# An antibody Fv against a DUF86 domain-containing protein

The target, a DUF86 domain-containing protein from Bacteroidota: MKRNLGDRERLLHILEAIENIESFLESIDFDEFIGSKLHRAATERQLEIIGEATAAISDELKAKYAEVEWQPIKRFRNIIVHEYFGISIQILWGVVQKELPILKAQIQQIIKDLN

The starting Fv: VH: EVQLVQSGAEVKKPGASVKVSCKASGYNIIETDMYWVRQAPGQGLEWIGEIATFDGETNFNEKFKSRATLTVDTSTSTAYLELSSLRSEDTAVYYCARGHSLKYWGQGTLVTVSS VL: DIQMTQSPSSLSASVGDRVTITCKASQNVGSFLAWFQQKPGKAPKGLIRSASTLQSGVPSRFSGSGSGTDFTLTISSLQPEDFATYYCQQSNSYPWTFGQGTKVEIK

Numbering is sequential along each chain, and binder residues carry VH or VL. All structures and outcomes are computed predictions, with no measurement behind them.

The site joins two largely helical stretches of the target, F30 to R40 and Y84 to Q90. VH mainly reads the first, hydrogen bonding to its backbone and pairing acidic side chains with target K37 and R40. VL covers the second, while VL F32 and VH H100 reach both. Each mutant is built on the best design so far, the reference, and compared with it.

## The VH loops

The VH D33->G mutant is probably a far weaker binder than the starting reference. This CDR-H1 aspartate lies against target G35 and S36, hydrogen bonds to the backbones of G35 and K37, and forms a salt bridge with R40. With glycine, the Fv cannot be placed reliably, plausibly because the carboxylate is gone and the loop is more flexible.

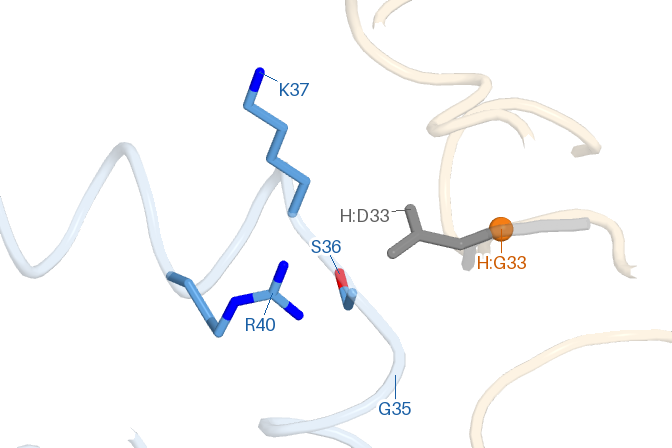
VH D33->G, overlaid on the reference pose, with the old side chain gray, the new residue orange and target G35, S36, K37 and R40 blue. These views use one predicted model apiece and draw its polar contacts as dashes; the text follows the consensus of the predictions, so the two can differ.

Introduced into CDR-H3, VH S101->R is predicted to impair binding severely. The serine only grazes target D31. Arginine could in principle pair with that acid, but no convincing complex emerges, so I suspect there is too little room for it.

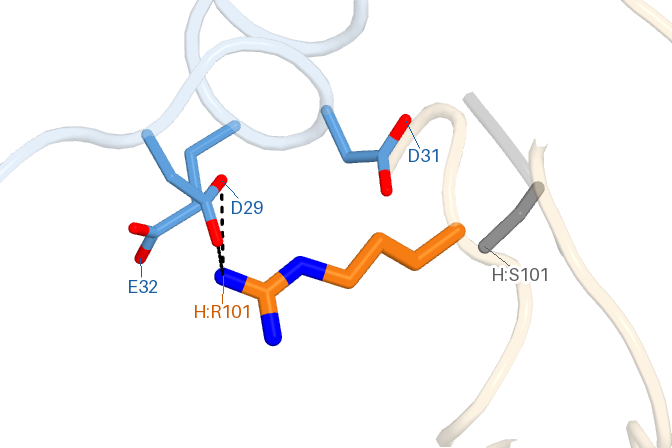
VH S101->R with target D29, D31 and E32.

## The VL loops around target Y84 and I87

With VL Y94->F, modelled recognition of the target is better. Both rings rest on target Y84 from CDR-L3, so the contacts do not explain the gain. Perhaps the hydroxyl is costly to shield from water and offers nothing in return. This mutant becomes the reference.

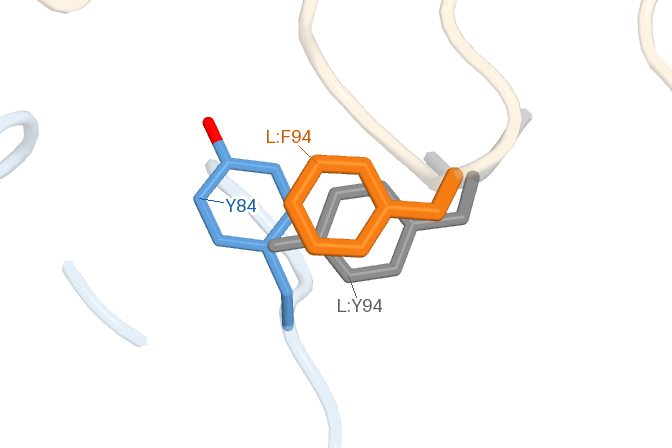
VL Y94->F with target Y84.

The replacement VL G30->Y raises predicted affinity. The CDR-L1 glycine has no lasting contact, whereas tyrosine lies against target I87. Covering that hydrophobic side chain with a ring is the likely benefit, and the reference now carries both VL Y30 and VL F94.

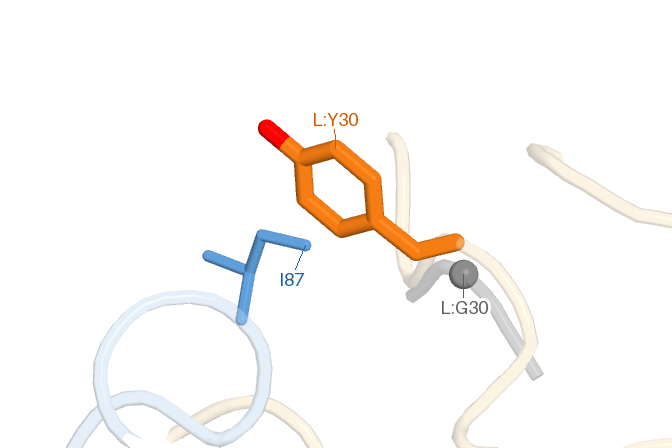
VL G30->Y with target I87.

Set against this reference, VL W96->M is expected to bind more weakly. The CDR-L3 tryptophan presses on target Y84, and methionine keeps no steady hold on the target. Hydrophobicity alone seems insufficient here: a thin, flexible chain lacks the broad face of an indole.

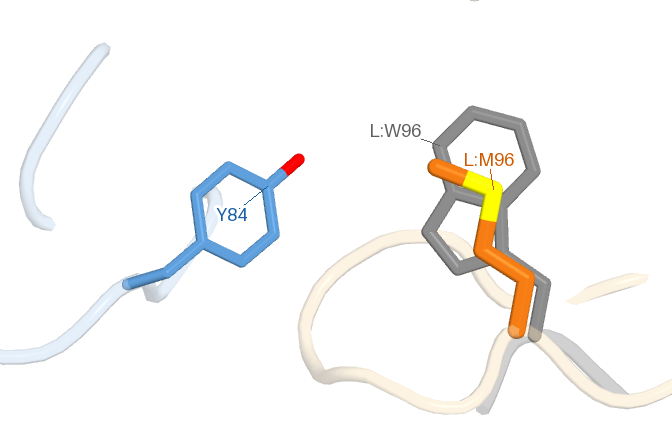
VL W96->M with target Y84.

## CDR-H1 and CDR-L1

Evaluated in turn, VH D33->Q badly hurts computed binding. The aspartate's network from target G35 to R40 gives way to a complex with no dependable arrangement. Glutamine can still hydrogen bond, but it is longer and neutral, so it probably fits the backbone poorly as well as forfeiting the salt bridge.

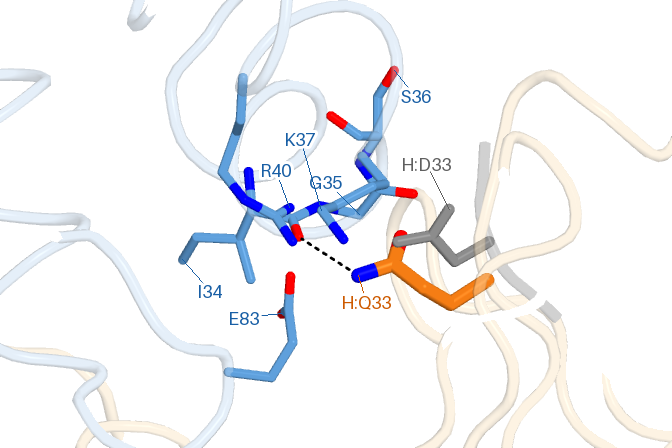
VH D33->Q with target G35, S36, K37, R40 and nearby residues.

Versus the reference, VL Y30->R is probably much the weaker binder. Arginine trades the ring's contact with target I87 for a hydrogen bond to Q90, and framework residue VL R49 gains a salt bridge to target D29. Meanwhile VL F32 leaves target G86 and I87, and VH D33 loses its bridge to target R40. I read this as a shift of the whole Fv that the new polar contacts cannot repay.

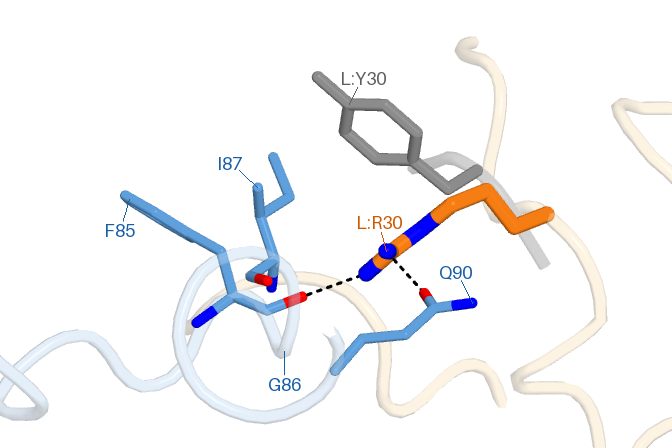
VL Y30->R with target F85, G86, I87 and Q90.

## CDR-H2 and CDR-L3

Placed in CDR-H2, VH F54->M is predicted to impair binding. Phenylalanine sits on target L38, while methionine touches both K37 and L38. No partner is lost, so the cause is unclear, though a rigid ring may cover the leucine better than a flexible chain does.

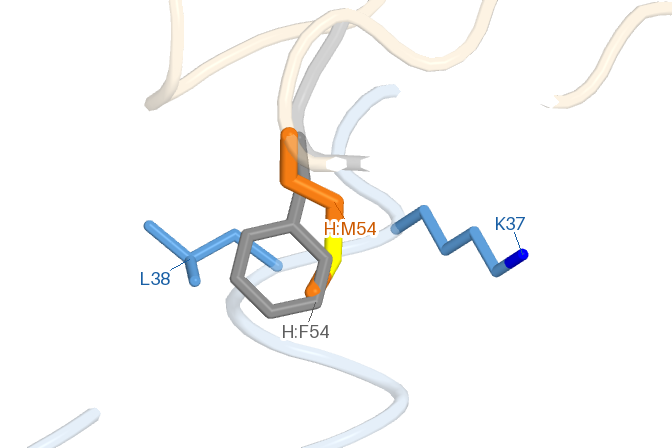
VH F54->M with target K37 and L38.

In the VL N92->Y mutant, modelled recognition is far poorer. The CDR-L3 asparagine hydrogen bonds to the backbone of target G86 and I87, including a main-chain pairing with G86. Tyrosine loses these bonds and simply leans on I87, while VH S101 picks up a backbone hydrogen bond to target D31. This stretch of target backbone apparently needs a compact polar partner more than extra hydrophobic cover.

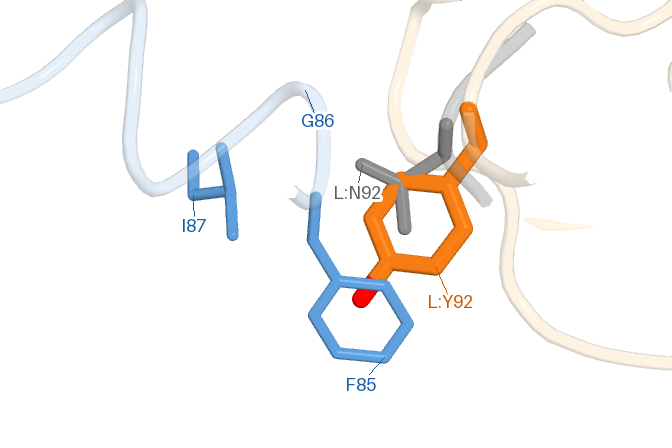
VL N92->Y with target F85, G86 and I87.

## Around target I34 and G35

The replacement VH Y35->I lowers predicted affinity. The CDR-H1 tyrosine merely brushes target G35, and isoleucine makes no persistent contact. So small a loss hardly explains the result; the ring may also support the neighbouring binder loops.

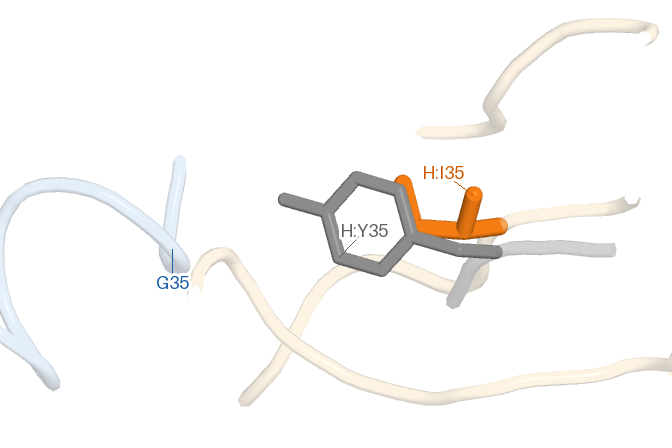
VH Y35->I with target G35.

Compared with the reference, VL F32->Y is expected to bind far more weakly. The CDR-L1 phenylalanine nestles among target F30, I34, G86, I87 and Q90, of which tyrosine keeps only F30 and I34. VL Y30 also loses target I87, and VL N92 its hydrogen bonds to target G86.

A new hydrogen bond from VH H100 to target D31 and a salt bridge from VL R49 to target D29 do not make up the difference. The added hydroxyl probably cannot fit in this snug pocket and pushes VL away from target G86 and I87.

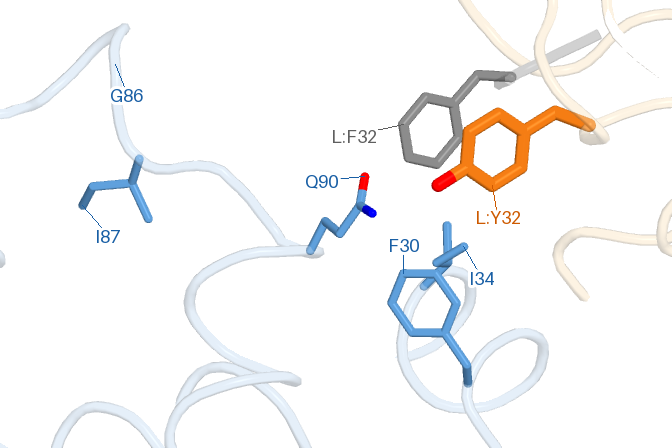
VL F32->Y with target F30, I34, G86, I87 and Q90.

On evaluation, VH D33->Y greatly hurts computed binding. No trustworthy docking remains from which to read new contacts. A bulky neutral ring would likely crowd target G35 and S36, where aspartate fits closely, and it offers R40 no countercharge.

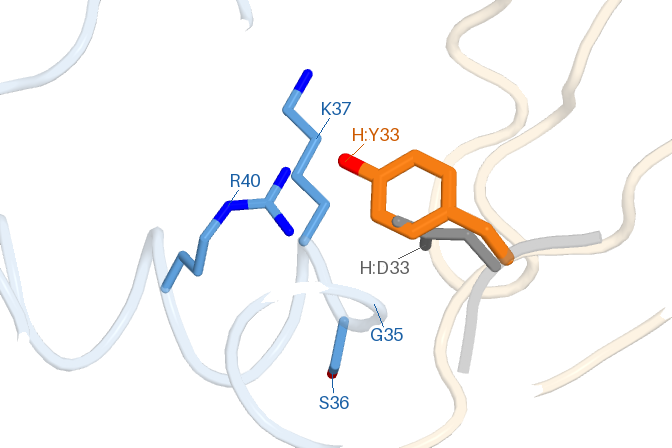
VH D33->Y, overlaid on the reference pose, with target G35, S36, K37 and R40.

## The basic patch and the hydrophobic pocket

The VH A52->D mutant is probably a far weaker binder than the reference. Both residues touch target K37 from CDR-H2, but in the mutant VH D33 loses its contact with target S36, its hydrogen bond to the K37 backbone and its salt bridge to R40. The lysine already pairs with VH D55 and VH E57, so another carboxylate may crowd and repel the existing acids.

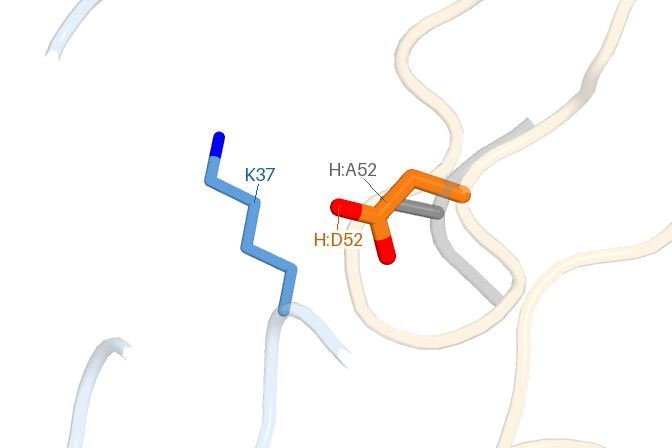
VH A52->D with target K37.

Introduced into the reference, VL F32->E is predicted to impair binding severely. Phenylalanine spans both stretches of the site, whereas with glutamate the Fv finds no well-defined seat. Losing the ring and putting a charge against target F30, I34 and I87 are probably both costly.

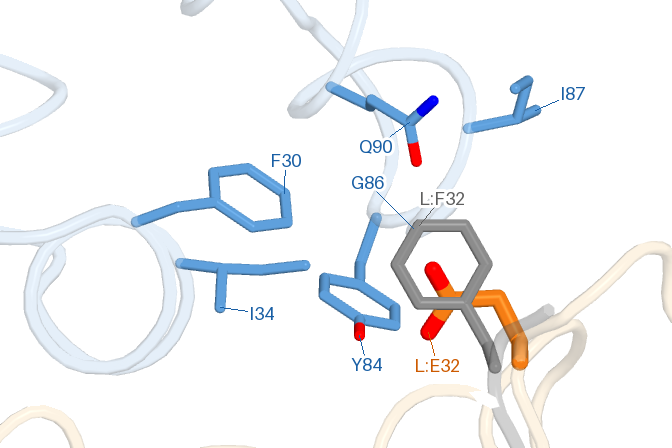
VL F32->E, overlaid on the reference pose, with target F30, I34, Y84, G86, I87 and Q90.

With VH D33->S, modelled recognition is far poorer. Serine keeps the main-chain hydrogen bond to target G35, but loses the packing against G35 and S36, the bond to the K37 backbone and the bridge to R40. Being small and polar appears insufficient without aspartate's reach and charge.

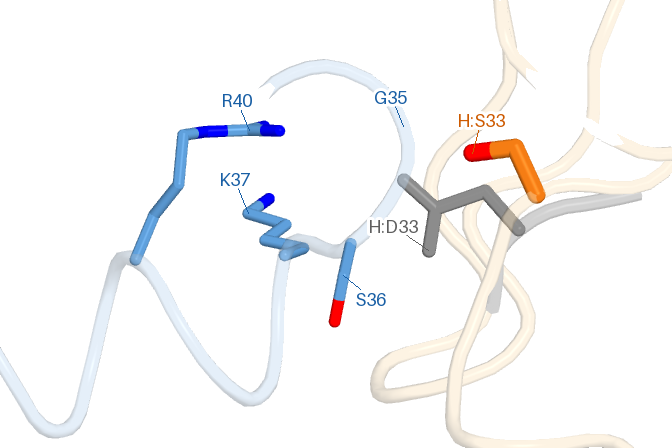
VH D33->S with target G35, S36, K37 and R40.

## What the target wants

The best design carries VL Y94->F and VL G30->Y: VH: EVQLVQSGAEVKKPGASVKVSCKASGYNIIETDMYWVRQAPGQGLEWIGEIATFDGETNFNEKFKSRATLTVDTSTSTAYLELSSLRSEDTAVYYCARGHSLKYWGQGTLVTVSS VL: DIQMTQSPSSLSASVGDRVTITCKASQNVYSFLAWFQQKPGKAPKGLIRSASTLQSGVPSRFSGSGSGTDFTLTISSLQPEDFATYYCQQSNSFPWTFGQGTKVEIK

It is predicted to bind far better than the starting Fv, although confidence in its modelled interface is only moderate.

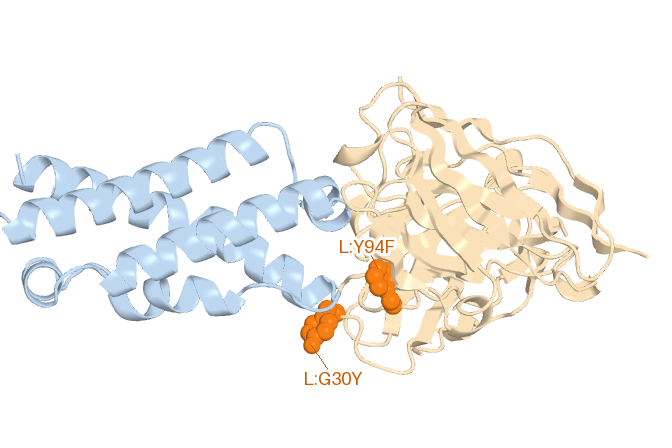
The final complex, with the target pale blue, the Fv pale orange, and VL Y30 and VL F94 as orange spheres.

On the VH side, the predictions favor aspartate at VH 33, where it engages both the target backbone and R40; glycine, serine, glutamine and tyrosine all fall far short. Target K37 is already served by VH D55 and VH E57, which remain untested, and neighbouring VH 52 does better as alanine than as another acid. Aromatic rings are preferred at VH 35 and VH 54, and serine over arginine at VH 101.

On the VL side, they favor phenylalanine at VL 32 in the hydrophobic pocket, asparagine at VL 92 against the backbone of target G86 and I87, and tyrosine at VL 30 over I87. Target Y84 is best met by phenylalanine at VL 94 and tryptophan at VL 96. They argue against a hydroxyl or negative charge in the pocket, methionine in place of the contacting rings, and any replacement that gains peripheral polar contacts while loosening VH D33, VL F32 or VL N92.